# Swapping side chains on a minibinder for a DUF3168 protein

The starting design is an 85-residue minibinder that lays three strands, a helix and nearby loops against the strands and loops of its target, a DUF3168 domain-containing protein from Pseudonocardiaceae.

Target: MRTVSEAAQQIETALKTVDKLRLYQLDDDDIDPPGLVLGPPQLTWDGYGPAPTTATFLVFLVVAVDERALERLWQFVGPVAAALDTVQDAVVQSADPGAYPAGSQNLPCYSLSVEVSL

Starting design: GGFLFEEVEVKGEIEEVKRKVLKFIKKDKELKEAYERSRKKKKGIQLWIEVSKKGRLYIMIKGKDLKKMEKLMKKVKKFAKKEFQ

Computed backbone of the complex, before any changes:
Amino acid sequence: MRTVSEAAQQIETALKTVDKLRLYQLDDDDIDPPGLVLGPPQLTWDGYGPAPTTATFLVFLVVAVDERALERLWQFVGPVAAALDTVQDAVVQSADPGAYPAGSQNLPCYSLSVEVSL
Amino acid sequence: GGFLFEEVEVKGEIEEVKRKVLKFIKKDKELKEAYERSRKKKKGIQLWIEVSKKGRLYIMIKGKDLKKMEKLMKKVKKFAKKEFQ
């Protein structure tokens, strides 16, 4: 059993092992892509208690805006998913293409959904 | 499926902003249903929010119907800009 905060820390620890991808905080203004951002989890209650029973974390894999953006996303998504798979009771559910707001521009990204039992 | 992630700069105390945004969400049928689907992890359009220490409202919407998701996103962003800026 673990709290949301403990699960987040375990996810962060795993993400810090991914080569060439710096982990940034959600509120960081100075992202130098490529990089990773741990986003706000979707919390689920399927029990009777006040504590959430599942957290689905968003992991943003962001890359620079350029002609190779999609190629870069494809090169990094596997290693990121592999690192996340090392976290106890964590399952990478999907990687969805999108845009990450980074100051004056939106960076191309994959948003990986990582379901964690708490 | 698709995923929308937006931020809005907001002024106000974190918990009060969150409470007001959730109150707005619960008054609109479609937003309320998306929010409840997120809490129960049910299929369909799901919506959740977070307010950061730096005064940013983050809005996340997941689902398959991008047009409907964009409509819902616009509703929350419009409310937040009107209420907190």
């Amino acid at each position: 059993m673990r709290t949301v905060s403990e699960a987040a820390q375990q996810i962060e620890t795993a993400l810090k092992t991914v080569d060439k991808l710096r982990l940034y905080q959600l509120d960081d203004d100075d992202i130098d892509p490529p990089g990773l951002v741990l986003g706000p989890p979707q919390l689920t209650w399927d029990g009777y208690g006040p504590a959430p029973t599942t957290a689905t974390f968003l992991v943003f894999l962001v890359v620079a805006v350029d002609e190779r953006a999609l190629e870069r996303l494809w090169q990094f998504v596997g290693p990121v998913a592999a690192a996340l798979d090392t976290v106890q009771d964590a399952v990478v559910q999907s990687a969805d293409p999108g845009a990450y707001p980074a100051g004056s521009q939106n960076l191309p990204c994959y948003s990986l959904s990582v379901e964690v039992s708490l | 499926g698709g995923f929308l992630f937006e931020e809005v700069e907001v002024k106000g105390e974190i918990e009060e902003v969150k409470r007001k945004v959730l109150k707005f969400i619960k008054k609109d049928k479609e937003l309320k249903e998306a929010y409840e689907r997120s809490r129960k992890k049910k299929k369909g359009i799901q919506l959740w929010i977070e307010v950061s220490k730096k005064g940013r409202l983050y809005i996340m919407i997941k689902g398959k119907d991008l047009k409907k998701m964009e409509k819902l996103m616009k509703k929350v962003k419009k409310f937040a800009k009107k209420e907190f800026q």

The binder's first strand meets target F60, Y100 and P101, its second crosses target P40 and Q42, and its third reaches the target loop carrying L26, D27 and D29. Residues belong to the binder unless marked as the target's.

All structures and effects on binding here are computed rather than measured. Each design is made from the best so far, called the parent.

## F to Y at position 3, K to L at position 41

Q: F3, in the first strand, rests on target L58, F60 and S111. Loop residue K41 touches target T44, hydrogen-bonds to T56 and pairs with E115. Is this design predicted to be better than the parent, worse or tied?

A: Far worse, with no reliable placement on the target. Burying a hydroxyl or losing the salt bridge could be responsible.

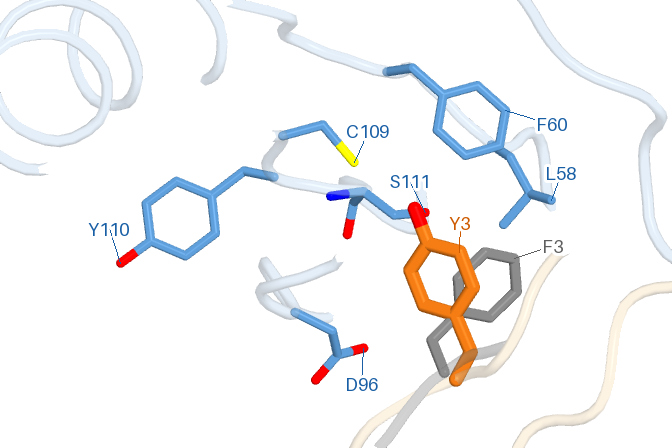
F to Y at position 3 on the parent's pose, with the old side chain gray, the new one orange and target residues, including L58, F60 and S111, blue. Only one of the repeated predictions is pictured each time, with dashes for its possible hydrogen bonds; only those that persist from model to model count as bonds in the text.

## Y to M at position 58

Q: Y58, in the third strand, lies against target L26 and hydrogen-bonds to its backbone and to target D27. With methionine, is the design expected to bind more or less avidly than the parent?

A: Less avidly in the prediction, and its placement is uncertain. Methionine is hydrophobic but probably cannot replace those hydrogen bonds.

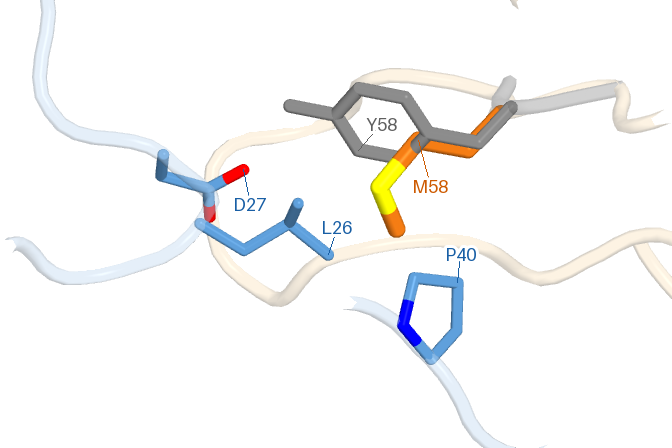
Y to M at position 58, beside target L26, D27 and P40.

## R to E at position 39, R to K at position 56

Q: R39, in the second helix, touches target W45 and bonds to it backbone to backbone. Third-strand R56 forms salt bridges with target D27 and D29. Which is predicted to bind more strongly, this design or the parent?

A: The parent, by a wide computed margin. No clear pose emerges. Lysine keeps the charge but may bridge two aspartates less well, and the glutamate may also contribute.

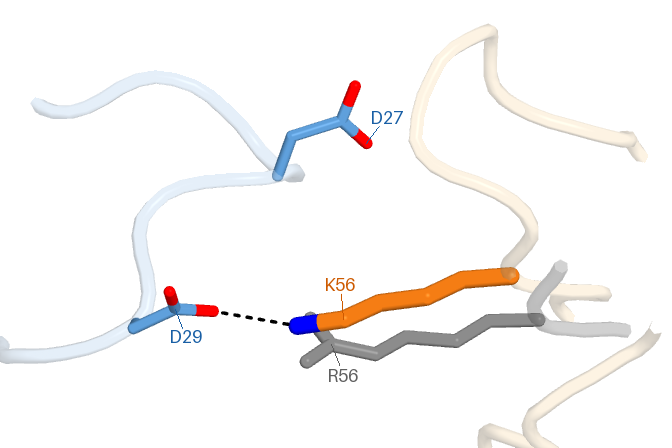
R to K at position 56, with target D27 and D29.

## E to I at position 50, S to H at position 52

Q: In the second strand, E50 leans on target P40 and S52 hydrogen-bonds to target D27. How would you tag the prediction against the parent: better, worse or tie?

A: Far worse, leaving no dependable contacts to read. Histidine may be too bulky for serine's place, though the isoleucine cannot be cleared of blame.

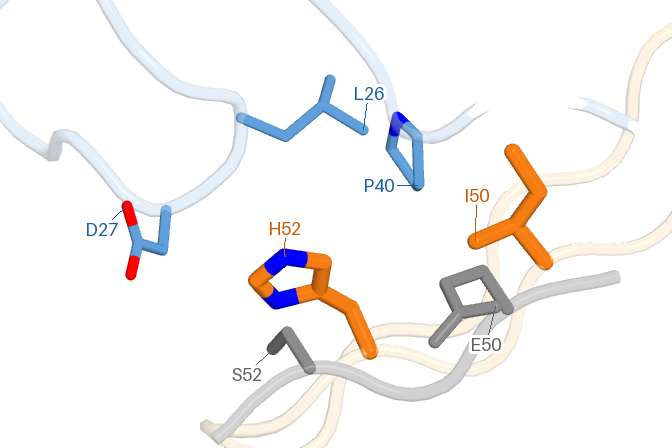
E to I at position 50 and S to H at position 52, near target L26, D27 and P40.

## S to L at position 38, Y to L at position 58

Q: Helix residue S38 hydrogen-bonds to target Q42, and Y58 to target L26 and D27. Do two leucines make modelled binding more or less avid than the parent's?

A: Much less avid as modelled, with no settled pose. Neither new side chain can hydrogen-bond, which plausibly matters at these polar contacts.

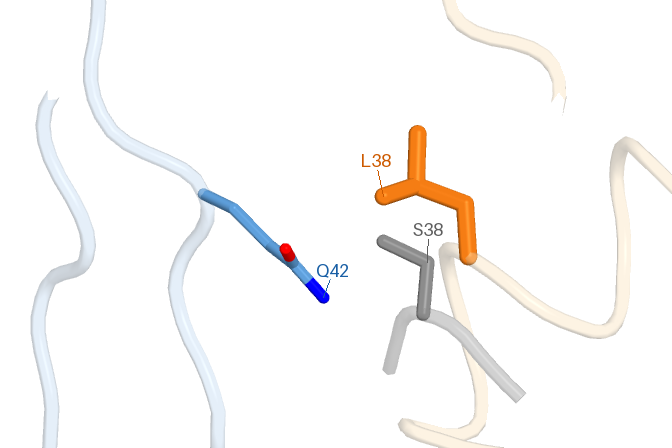
S to L at position 38, beside target Q42.

## E to W at position 50

Q: E50 holds a charged side chain against the nonpolar ring of target P40. Rank the tryptophan design against the parent: which has stronger predicted binding?

A: The design is predicted to be far stronger and becomes the parent. W50 covers target L26, P40 and L58 and hydrogen-bonds to the P40 backbone. Its broad ring likely suits this hydrophobic patch better than a carboxylate does.

Elsewhere, F3 leaves target L58 and gains target D96 and P97, including a backbone bond to P97. S38 and R39 lose their backbone bonds to the target.

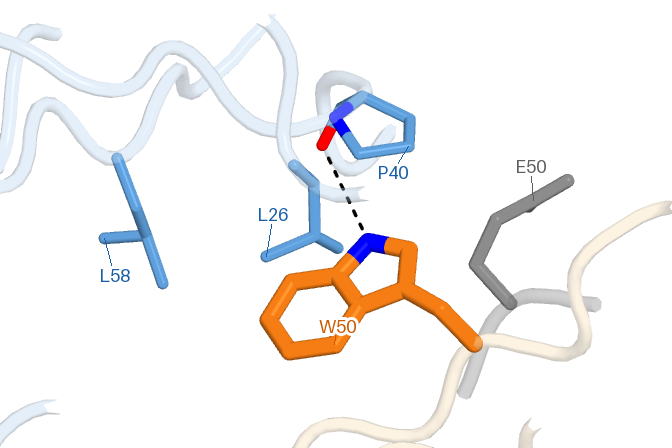
E to W at position 50, with target L26, P40 and L58.

## F to Y at position 5, R to L at position 39

Q: First-strand F5 now nestles among target L26, F60, Y100 and P101, while R39 only grazes target Q42 and T44. Is the prediction better, worse or a tie with the new parent?

A: Far worse, and the binder cannot be placed with confidence. A hydroxyl may fit poorly in that hydrophobic site, but the leucine's effect is not separated out.

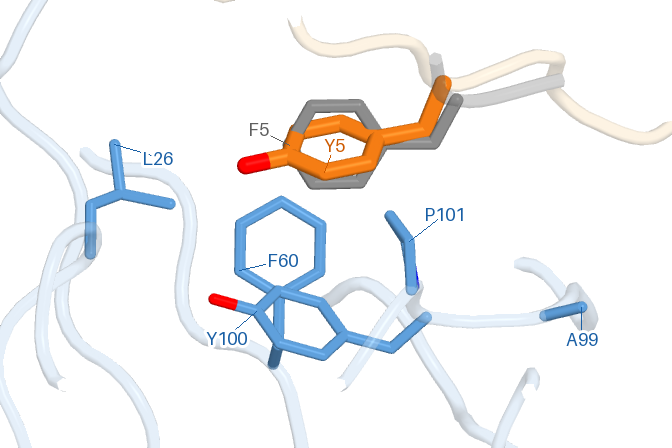
F to Y at position 5, among target L26, F60, Y100 and P101.

## S to I at position 52

Q: S52 sits against target D27 and hydrogen-bonds to it. Would you expect more or less avid binding than the parent's with isoleucine?

A: Predicted binding is much less avid, without a trustworthy pose. Together with the histidine design, this lone swap suggests that the position needs a small, polar side chain.

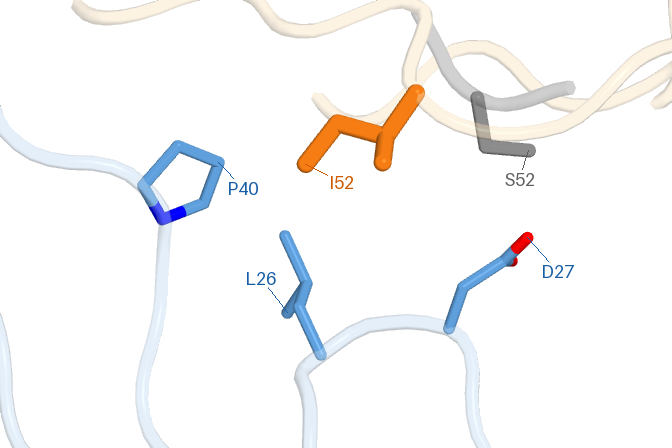
S to I at position 52 on the parent's pose, near target L26, D27 and P40.

## K to F at position 41, K to A at position 54

Q: Both loop lysines form salt bridges, K41 with target E115 and K54 with target D29. K54 also bonds to the target D27 backbone. Which ranks higher for modelled binding, design or parent?

A: The parent, by far. The design finds no convincing pose, perhaps because it gives up two charge pairs at once.

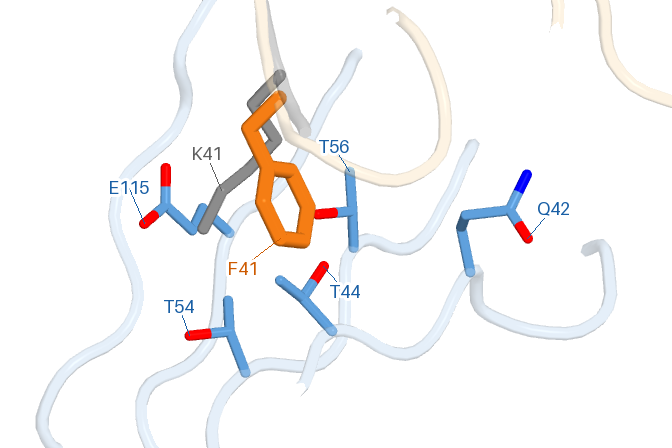
K to F at position 41 on the parent's pose, near target T44, T56 and E115.

## F to Y at position 5, K to D at position 54

Q: F5 contacts the hydrophobic group around target F60, and K54 meets target D27 and D29. Which tag fits the prediction against the parent: better, worse or tie?

A: Far worse, with the contacts unresolved. The target's acidic loop may repel aspartate, although tyrosine at position 5 also appears in an earlier losing design.

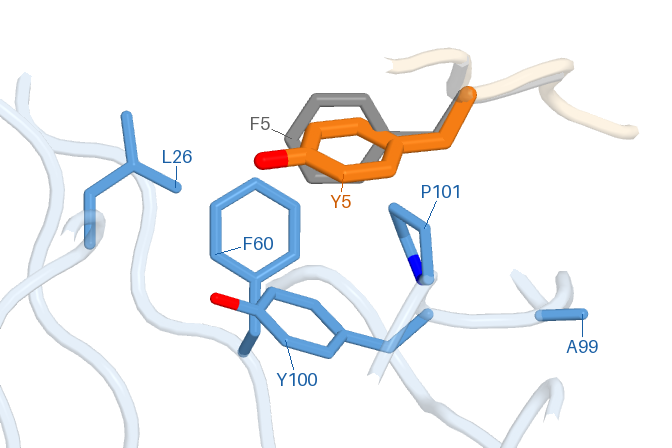
F to Y at position 5 on the parent's pose, with target L26, F60, Y100 and P101.

## K to R at position 54, Y to F at position 58

Q: K54 engages target D27 and D29, while Y58 touches target L26 and hydrogen-bonds to D27. Is computed binding more or less avid than the parent's?

A: Less avid, as computed. R54 keeps the lysine's contacts, and F58 still touches target L26 but loses the bond to D27. The missing hydroxyl is the likelier cause, in line with the methionine result.

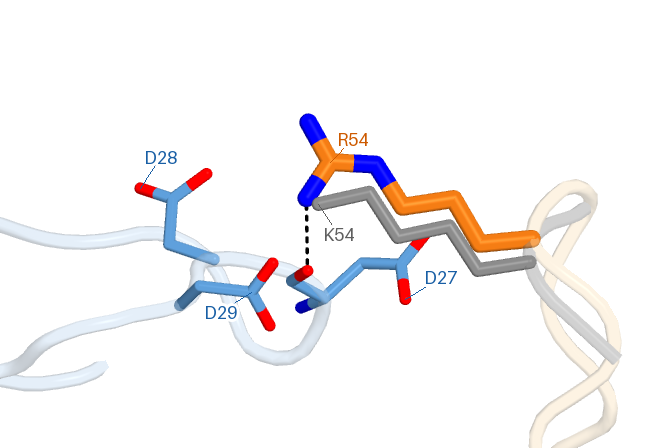
K to R at position 54, beside target D27, D28 and D29.

## F to W at position 5, K to E at position 62

Q: F5 lies against target L26, F60, Y100 and P101. Third-strand K62 hydrogen-bonds to target S94 and pairs with D96. Does the design or the parent have stronger predicted binding?

A: The parent is predicted to be far stronger, and the design's placement is unclear. Tryptophan may crowd its site, and glutamate may repel target D96.

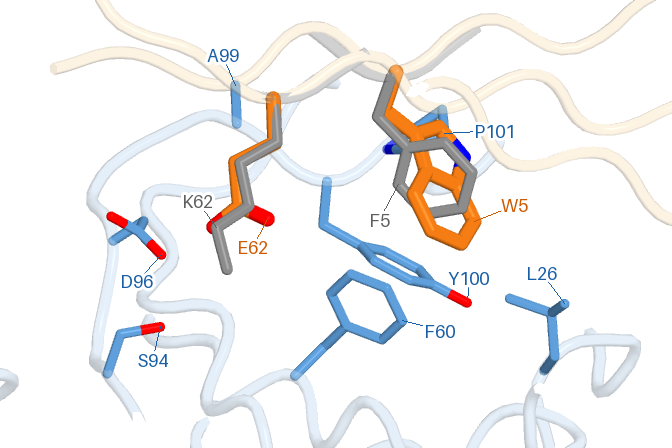
F to W at position 5 and K to E at position 62 on the parent's pose, with target F60, S94, D96 and Y100.

## R to Q at position 39, K to H at position 62

Q: R39 brushes target Q42 and T44, whereas K62 bonds to target S94 and D96. Against the parent, do you predict better, worse or a tie?

A: Far worse, again without a reliable pose. Histidine is shorter than lysine and mostly uncharged, so a lost salt bridge is a plausible cause.

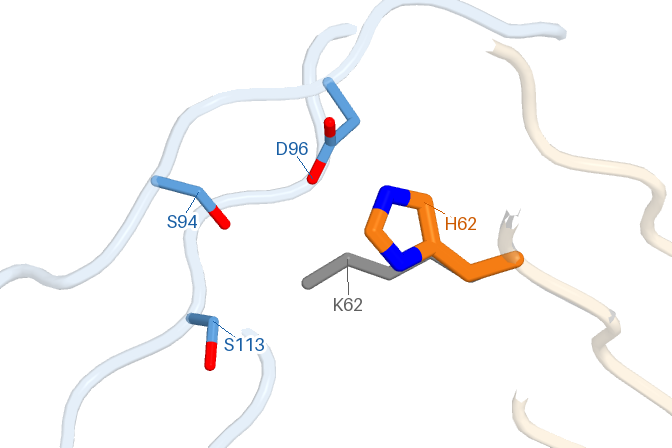
K to H at position 62 on the parent's pose, near target S94, D96 and S113.

## F to Y at position 5, Y to R at position 58

Q: F5 and Y58 both touch target L26, with F5 also reaching target Y100 and Y58 bonding to target D27. Is this design expected to bind more or less avidly than the parent?

A: Far less avidly in the prediction, with no clear pose. Arginine might suit the nearby acids yet fail to replace the ring, and tyrosine at position 5 is again a suspect.

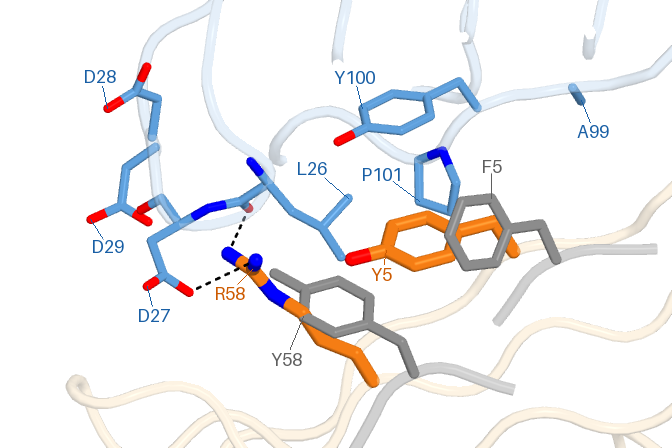
F to Y at position 5 and Y to R at position 58, with target L26, D27, Y100 and P101.

## G to I at position 2, F to M at position 5

Q: In the first strand, G2 skims target D96 and P97, and F5 contacts target L26, F60, Y100 and P101. Which is modelled to bind more strongly, design or parent?

A: The design is modelled as stronger, and both swaps carry forward. I2 still makes only glancing contact, M5 keeps all of those partners except target L26, and K54 gains a backbone bond to target D27. Flexible methionine may fit more easily than a ring, or isoleucine may steady the strand.

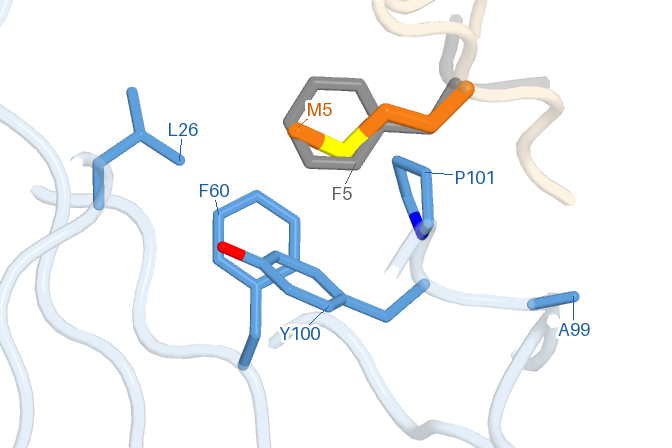
F to M at position 5, among target L26, F60, Y100 and P101.

## E to Y at position 7, W to R at position 48

Q: First-strand E7 touches target P101, and second-strand W48 rests on target Q42 and L58. Tag the prediction against the new parent: better, worse or tie?

A: Better, so this becomes the parent. Y7 stays on target P101, while R48 keeps tryptophan's partners and adds a hydrogen bond to the target P40 backbone. Elsewhere, K41 gains packing with target T56, F3 leaves target F60, and S52 and K54 each lose a contact with target D27. The new bond or a ring against proline could explain the gain.

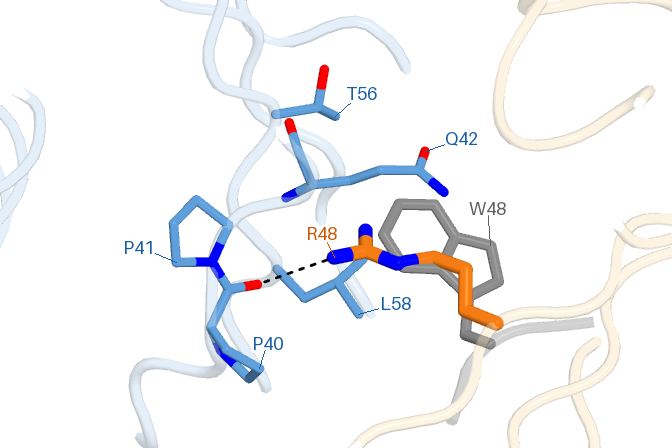
W to R at position 48, with target P40, Q42 and L58.

## R to Q at position 39, K to R at position 41

Q: R39 lightly touches target Q42, L43 and T44, and K41 bonds to target T56 and E115. Is predicted binding more or less avid than the parent's?

A: About equally avid in the prediction, so the parent stays. Q39 remains peripheral, and F3 regains target F60. R41 keeps target E115 and adds a salt bridge to D46 but loses T56, changes that may offset each other. That glutamine is tolerated here points toward histidine at position 62 as the cause of the earlier loss.

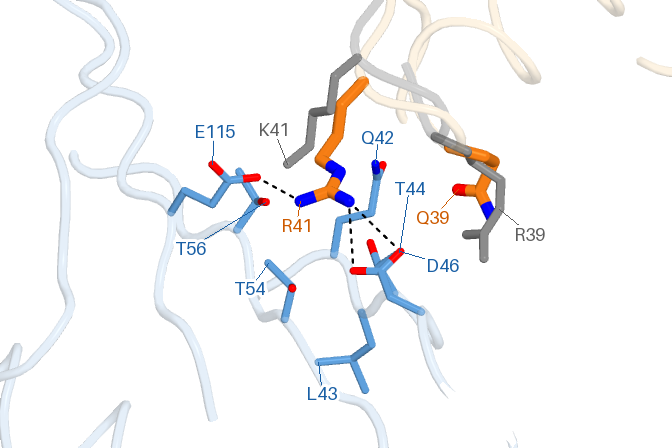
R to Q at position 39 and K to R at position 41, near target Q42, D46, T56 and E115.

## What this target wants

The best design is predicted to bind far better than the start and carries I2, M5, Y7, R48 and W50.

Final design: GIFLMEYVEVKGEIEEVKRKVLKFIKKDKELKEAYERSRKKKKGIQLRIWVSKKGRLYIMIKGKDLKKMEKLMKKVKKFAKKEFQ

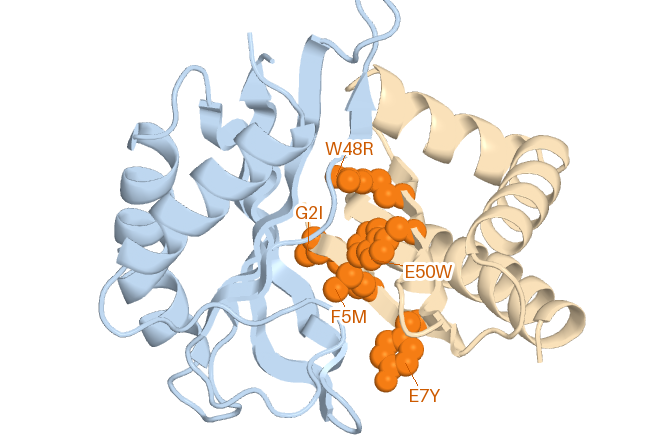
The final complex, with the target pale blue, the binder pale orange and side chains that differ from the start as orange spheres.

The predictions favor a large aromatic at position 50, covering target L26, P40 and L58. This is the only gain traced to a single swap. In the first strand, they favor F3 along target D96 to A99, with M5 and Y7 around target P101, while R48 supplies packing and a hydrogen bond near target P40. I2 with M5, and Y7 with R48, are supported only as pairs.

Around this hydrophobic center, the predictions favor hydrogen-bond donors and positive charges facing the target's acids. These are a small S52, a hydroxyl-bearing Y58 and basic K54 and R56 by the target's D27 loop, K62 at target D96, and lysine or arginine at position 41 for target E115.

They disfavor bulk at position 52 and replacing Y58. On the weaker evidence of paired swaps, they also disfavor tyrosine or tryptophan at position 5 and removing positive charge at positions 41, 54 and 62.